The target is Carrier domain-containing protein.

Target sequence: MDIPRSFRKTLLAHLPYAVNEDFTAADDLAALGLNSMGLVQLLTDLEETFGLELPDELITEETFATAGSLWATVAELVPAGQFSDA

Starting minibinder sequence: SLLKYVILFLIALLALGKTVPAMKEQMEKMVAWLEDRLANSPPHPDDAIVREAIDEMKRLIREADGMTLEELKQAAQELLDYLEEYDRRNN

The predicted pose of the binder on its target:
Amino acid sequence: MDIPRSFRKTLLAHLPYAVNEDFTAADDLAALGLNSMGLVQLLTDLEETFGLELPDELITEETFATAGSLWATVAELVPAGQFSDA
Amino acid sequence: SLLKYVILFLIALLALGKTVPAMKEQMEKMVAWLEDRLANSPPHPDDAIVREAIDEMKRLIREADGMTLEELKQAAQELLDYLEEYDRRNN
Repeated sequence: MDIPRSFRKTLLAHLPYAVNEDFTAADDLAALGLNSMGLVQLLTDLEETFGLELPDELITEETFATAGSLWATVAELVPAGQFSDA
Repeated sequence: SLLKYVILFLIALLALGKTVPAMKEQMEKMVAWLEDRLANSPPHPDDAIVREAIDEMKRLIREADGMTLEELKQAAQELLDYLEEYDRRNN
């Protein structure tokens, strides 16, 4: 699963330990520095940038375990093409 | 509403918090973020409960160094339960 560039850019802003802006879908988000405040800020940024709001029941350890699990959850909630790469 | 973000923060804090110092630091950042948002946003009916949550987090921050991780997580869970009950009744 390839994570769209626009989503990667948004997510990267909240991953302070992502070396050289390089991470993969399999990377552990907590290991890349995602924490409680980072999650709030990420979700705020997703809502403001893409109009996306995650239902509370999807805010779980599993959803935020990796970049891939987060993207898979987000991809089910938005229309195709919302995160087009330029 | 800021109340949604406080609830989300507490869920994330309980899920991601590994140590008392880490949880304390995250609560400090959240308090600052909430106070800034309250000062720079139009009034909302839920602002009073958000301020109650800020006050409780400030209390937890002050007391955190004397708490175990389990005690701090229990206190955070109680605040979360309180806010979720408010949210069910009013939203």

Every structure and binding outcome here comes from computation, and nothing has been measured.

## L8A

Binder L8, in helix 1, rests against target L43 and I59. Is the L8A variant an improvement or a regression in predicted binding over the starting design?

A large improvement, and it becomes the baseline, the design on which further substitutions are made. A8 only grazes target L39, L43 and I59, while binder K4 gains contact with I59 and binder Y5 with L43. The leucine is probably too bulky here, and trimming it lets its neighbours settle against the target.

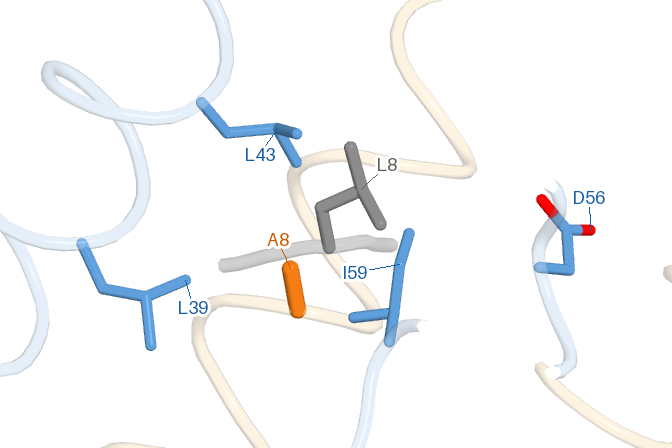
L8A is shown with the old side chain in gray, the new one in orange, and target L39, L43, D56 and I59 in blue. Here and below, any dashes link polar atoms that lie close in one sampled model; only those that persist from model to model count as bonds in the text.

## L14V

Binder L14, also in helix 1, has no lasting contact with the target. Does L14V make this a weaker binder?

It is predicted to be stronger, in fact, so L14V joins L8A in the baseline. The valine makes no lasting contact either, which leaves the gain unexplained by the interface.

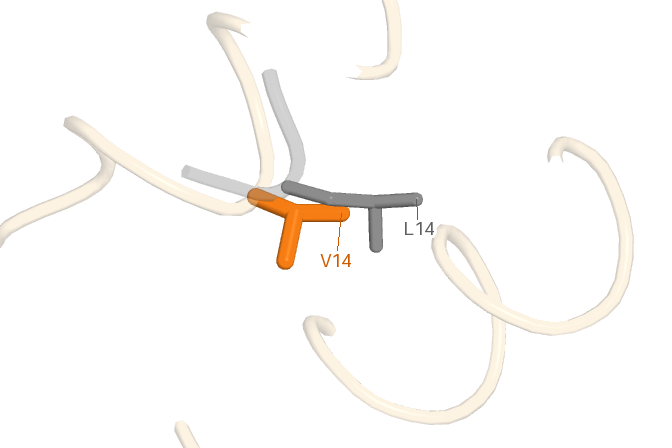
L14V is shown with no target residue near enough to draw.

## L16W

Further along helix 1, binder L16 touches target A30 and N35. Is L16W a gain or a loss for binding?

A predicted gain, and the substitution is carried forward. W16 keeps both partners and also reaches target L34 and L39. Its broad ring likely covers nonpolar surface that leucine leaves exposed.

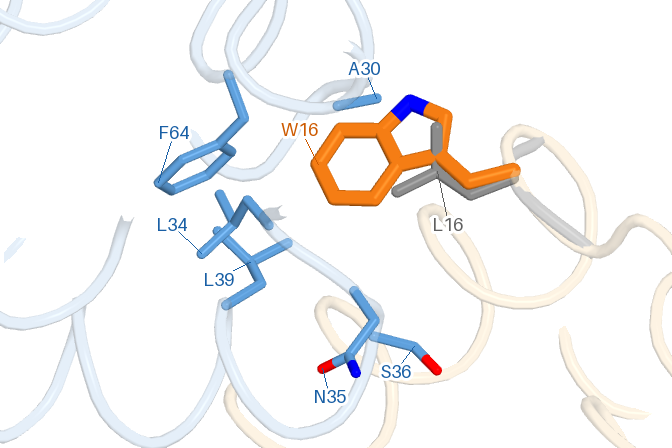
L16W appears with target A30, L34, N35, S36, L39 and F64.

## Y86W

Binder Y86 sits in helix 4, without a steady partner on the target. Does Y86W improve on the baseline or fall behind it?

Neither; it is computed to perform on par, and the baseline stays. W86 also stays off the target, which may be why it matters little. Binder Y5 loses its packing against target E47 at no evident cost.

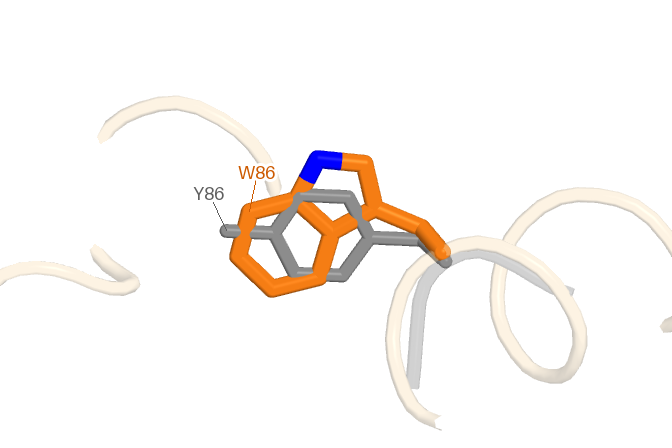
Y86W is pictured with no target residue in drawing range.

## A76V

Binder A76, another helix 4 residue, does not engage the target. Would the larger side chain of A76V weaken binding?

The prediction is no weaker, just equivalent, so alanine remains. V76 finds no target partner, and its extra bulk presumably lies too far from the interface to count.

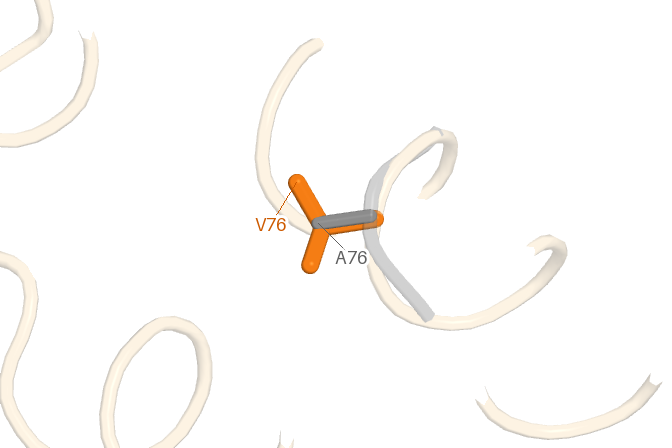
A76V is seen close up, with no target residue near enough to include.

## A12Q

Back in helix 1, binder A12 lies against target S36 and L39. Does binding gain or lose from A12Q?

It loses, by the prediction, and the variant is set aside. Q12 keeps those contacts and adds a hydrogen bond to the backbone of target L34, but binder W16 loses touch with target L34, N35 and L39. The longer side chain seems to crowd out the tryptophan, costing more than the hydrogen bond returns.

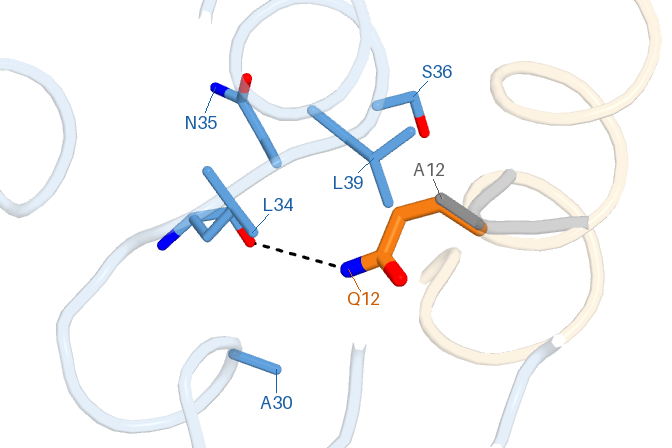
A12Q is drawn with target A30, L34, N35, S36 and L39.

## F9I

Binder F9, in helix 1, spreads across target S36, M37 and V40. Is the F9I variant a step forward or a step back?

A large step back in predicted binding, so F9 stays. I9 reaches only V40, and binder M30 loses its own contact with that target residue. Isoleucine is still hydrophobic, but it is shorter and branches near the backbone, so it probably cannot span this patch.

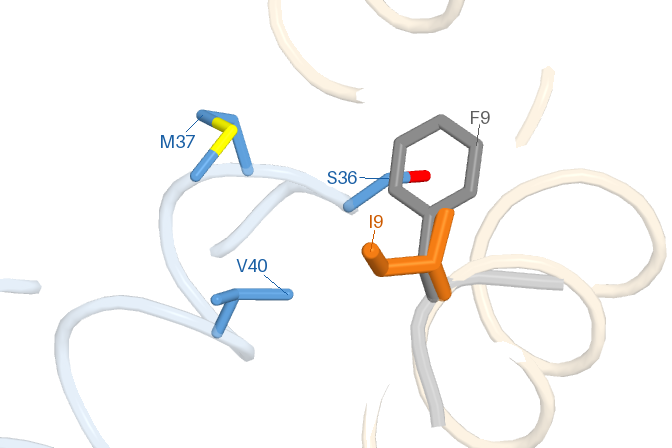
F9I appears beside target S36, M37 and V40.

## F9Q

F9Q replaces the same binder ring, which covers target S36, M37 and V40, with a polar side chain. Is the result a weaker binder?

No, modelled binding is about the same, and the baseline keeps F9. Q9 touches target S36 and V40 and hydrogen-bonds to S36, while binder Q26 picks up packing against target M37. Taken with F9I, this suggests that reaching both S36 and V40 matters more than hydrophobicity alone.

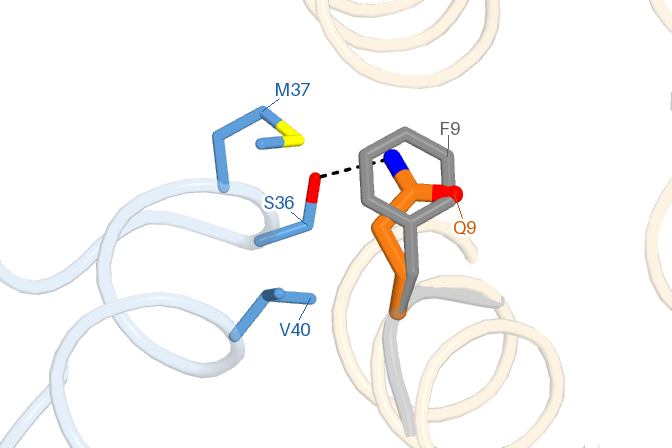
F9Q is shown with target S36, M37 and V40.

## Y5D

In the baseline, binder Y5 of helix 1 lies along target L43, T44 and E47 and hydrogen-bonds to E47. Would you count Y5D as a gain or a loss?

A computed loss, and it is not kept. D5 touches only target V40; binder W16 also parts from target L39, and binder W33 from target T44. Aspartate likely lacks the reach to replace the ring and its hydroxyl, and its negative charge may be unwelcome near E47.

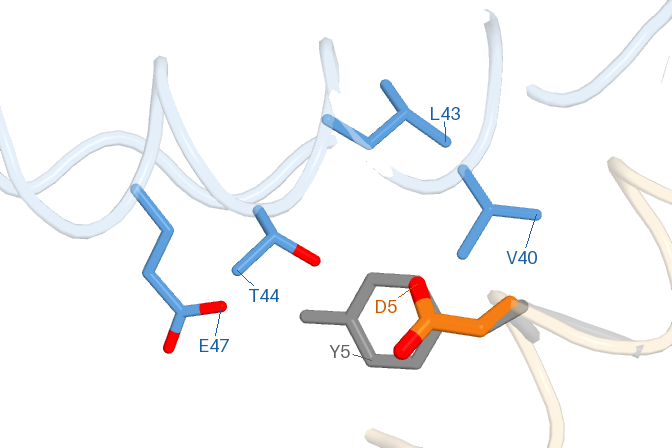
Y5D is pictured with target V40, L43, T44 and E47.

## R37A

Binder R37, in helix 2, just brushes target T44. Is R37A an improvement or a regression?

Neither; predicted binding is level with the baseline, which is unchanged. A37 has no steady contact with the target, so the arginine's glancing touch apparently contributes little.

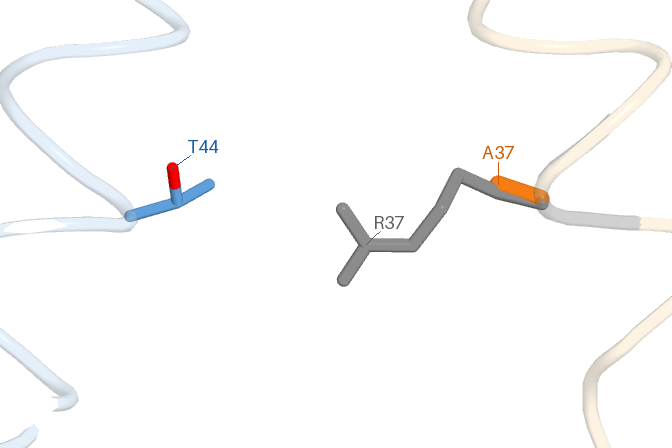
R37A is drawn with target T44.

## A8Y

Binder A8, in helix 1, makes only light contact with target L39, L43 and I59. Does A8Y weaken binding?

Yes, it is predicted to be far weaker, and alanine stays. Y8 presses against target L43 and I59 and hydrogen-bonds to the backbone of target L54. However, binder K4 loses its own bond to that backbone, binder I11 leaves target E61, and binder W33 leaves target T44. As with leucine, bulk at position 8 seems to make local contacts at the expense of the surrounding fit.

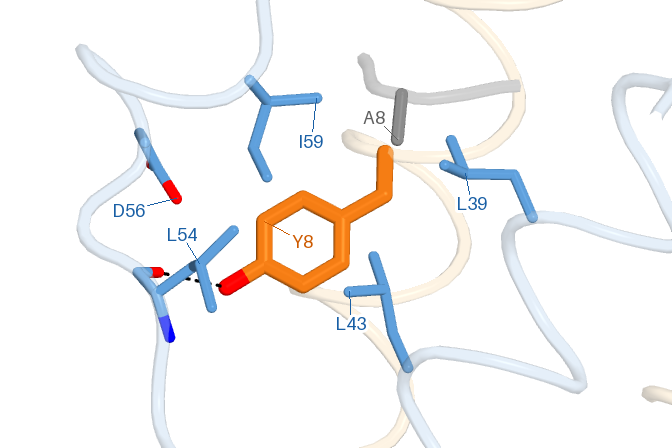
A8Y appears with target L39, L43, L54, D56 and I59.

## M30F

Binder M30, in helix 2, meets target M37 and V40. Is M30F a gain or a loss for binding?

In the prediction it is a wash, and methionine is retained. F30 touches the same residues, suggesting that either hydrophobic side chain covers this spot adequately.

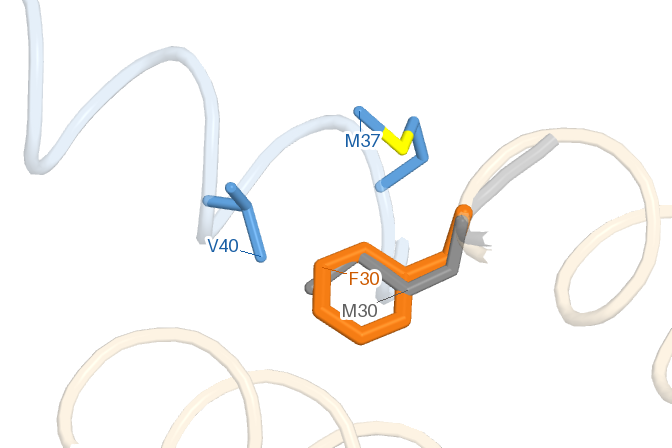
M30F is shown next to target M37 and V40.

## Q26Y

Binder Q26, in helix 2, rests on target N35 and hydrogen-bonds to the backbone of target S36 and M37. Does the Q26Y variant do better or worse than the baseline?

It is modelled to do about as well, and is not adopted. Y26 keeps the N35 contact but gives up the hydrogen bonds. They may be worth little overall, since exposed polar groups can bond to water instead.

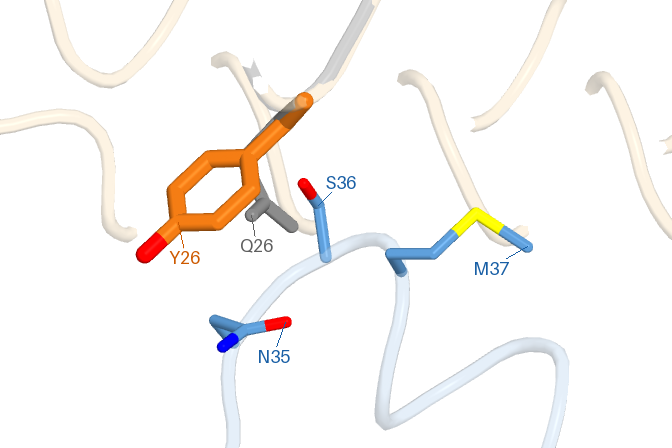
Q26Y is pictured with target N35, S36 and M37.

## D87R

Binder D87, in helix 4, touches target D56, placing like charges close together. Does reversing the charge with D87R give a weaker binder?

Yes, the predicted binding is weaker, so D87 remains. R87 keeps the contact and forms a salt bridge with target D56, which would ordinarily look favorable. The contacts do not explain this result.

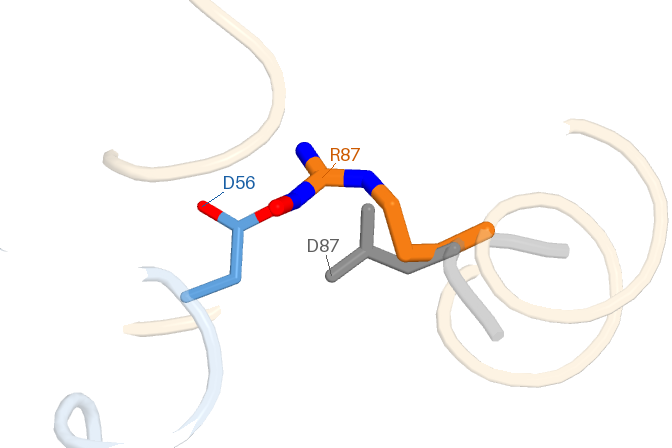
D87R is drawn beside target D56.

## I11H

Binder I11, in helix 1, leans on target I59, T60 and E61. Does I11H help or hurt binding?

It is expected to hurt, and the baseline holds. H11 retains only the E61 contact. The more polar, flat ring is probably a poor match for the nonpolar surface that target I59 and T60 offer.

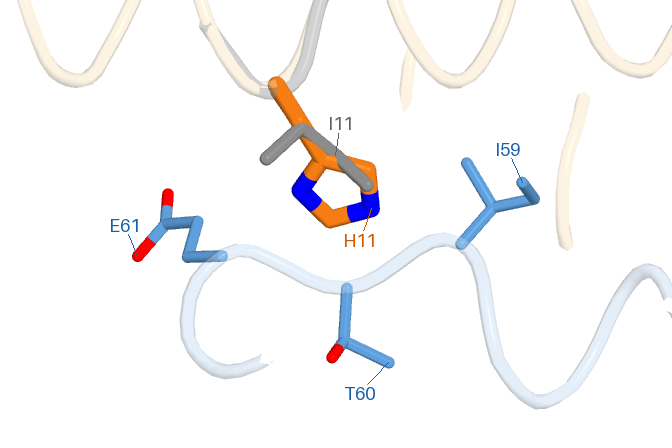
I11H appears with target I59, T60 and E61.

## K29R

Binder K29, in helix 2, lies against target M37. Is K29R an improvement or a regression?

Neither; the two are on par in computed binding, and lysine stays. R29 also touches M37, and the carbon stretch of either long side chain likely serves equally well.

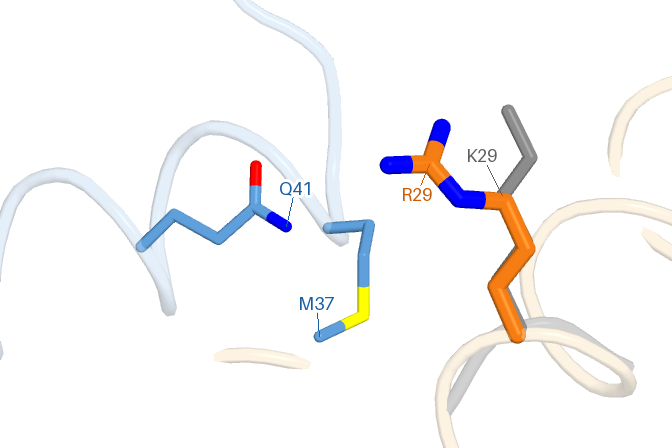
K29R is shown with target M37 and Q41.

## I11L

I11L puts an isomer in place of binder I11, the helix 1 residue touching target I59, T60 and E61. Is this variant a weaker binder?

It is predicted to be equivalent, and the baseline keeps I11. L11 holds on to target I59 and T60 while letting go of E61. Histidine does the reverse and fares worse, so the I59 and T60 contacts seem to be the valuable ones.

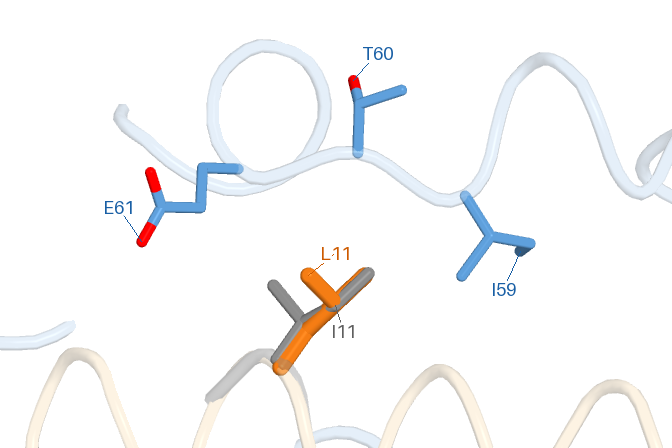
I11L is pictured with target I59, T60 and E61.

## The resulting design

The best design of the series carries L8A, L14V and L16W. Its predicted binding is far better than that of the starting design, and its interface is modelled with confidence.

Final sequence: SLLKYVIAFLIALVAWGKTVPAMKEQMEKMVAWLEDRLANSPPHPDDAIVREAIDEMKRLIREADGMTLEELKQAAQELLDYLEEYDRRNN

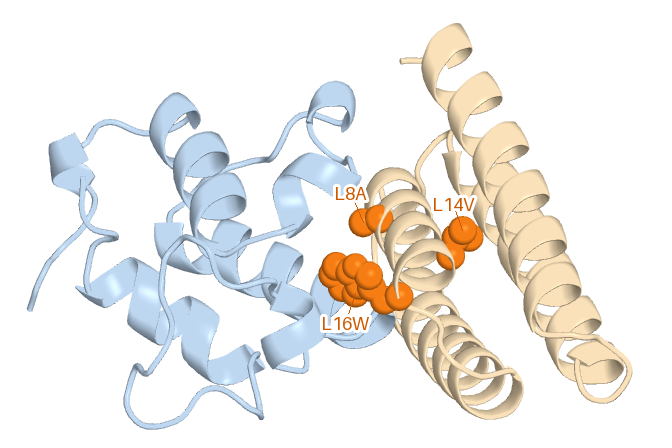
The whole final complex shows the target in pale blue and the binder in pale orange, with side chains that differ from the start as orange spheres.

## What the target wants

The predictions favor a binder whose helix 1 lies close against the target helix bearing S36, L39, V40 and L43. Small residues at binder positions 8 and 12 appear to allow that fit, and alanine is the best of those tried at both.

Around them, the predictions favor side chains with reach. Binder K4 forms a salt bridge with target E47, and binder Y5 covers target L43 and T44 while hydrogen-bonding to E47. Position 9 should span target S36 and V40, as phenylalanine and glutamine do. Position 11 suits isoleucine or leucine against target I59 and T60, and position 16 suits tryptophan over target A30, L34, N35 and L39. Valine is favored over leucine at position 14, for reasons the contacts do not reveal.

Binder helix 2 adds contacts around target N35, M37 and V40 through Q26, K29, M30 and W33, and tolerates the substitutions tried at positions 26, 29 and 30.

The predictions argue against bulk at binder positions 8 and 12, aspartate at 5, isoleucine at 9, histidine at 11 and arginine at 87. A new hydrogen bond or salt bridge is not enough to improve predicted binding here, so judge each substitution also by what its neighbours gain or lose.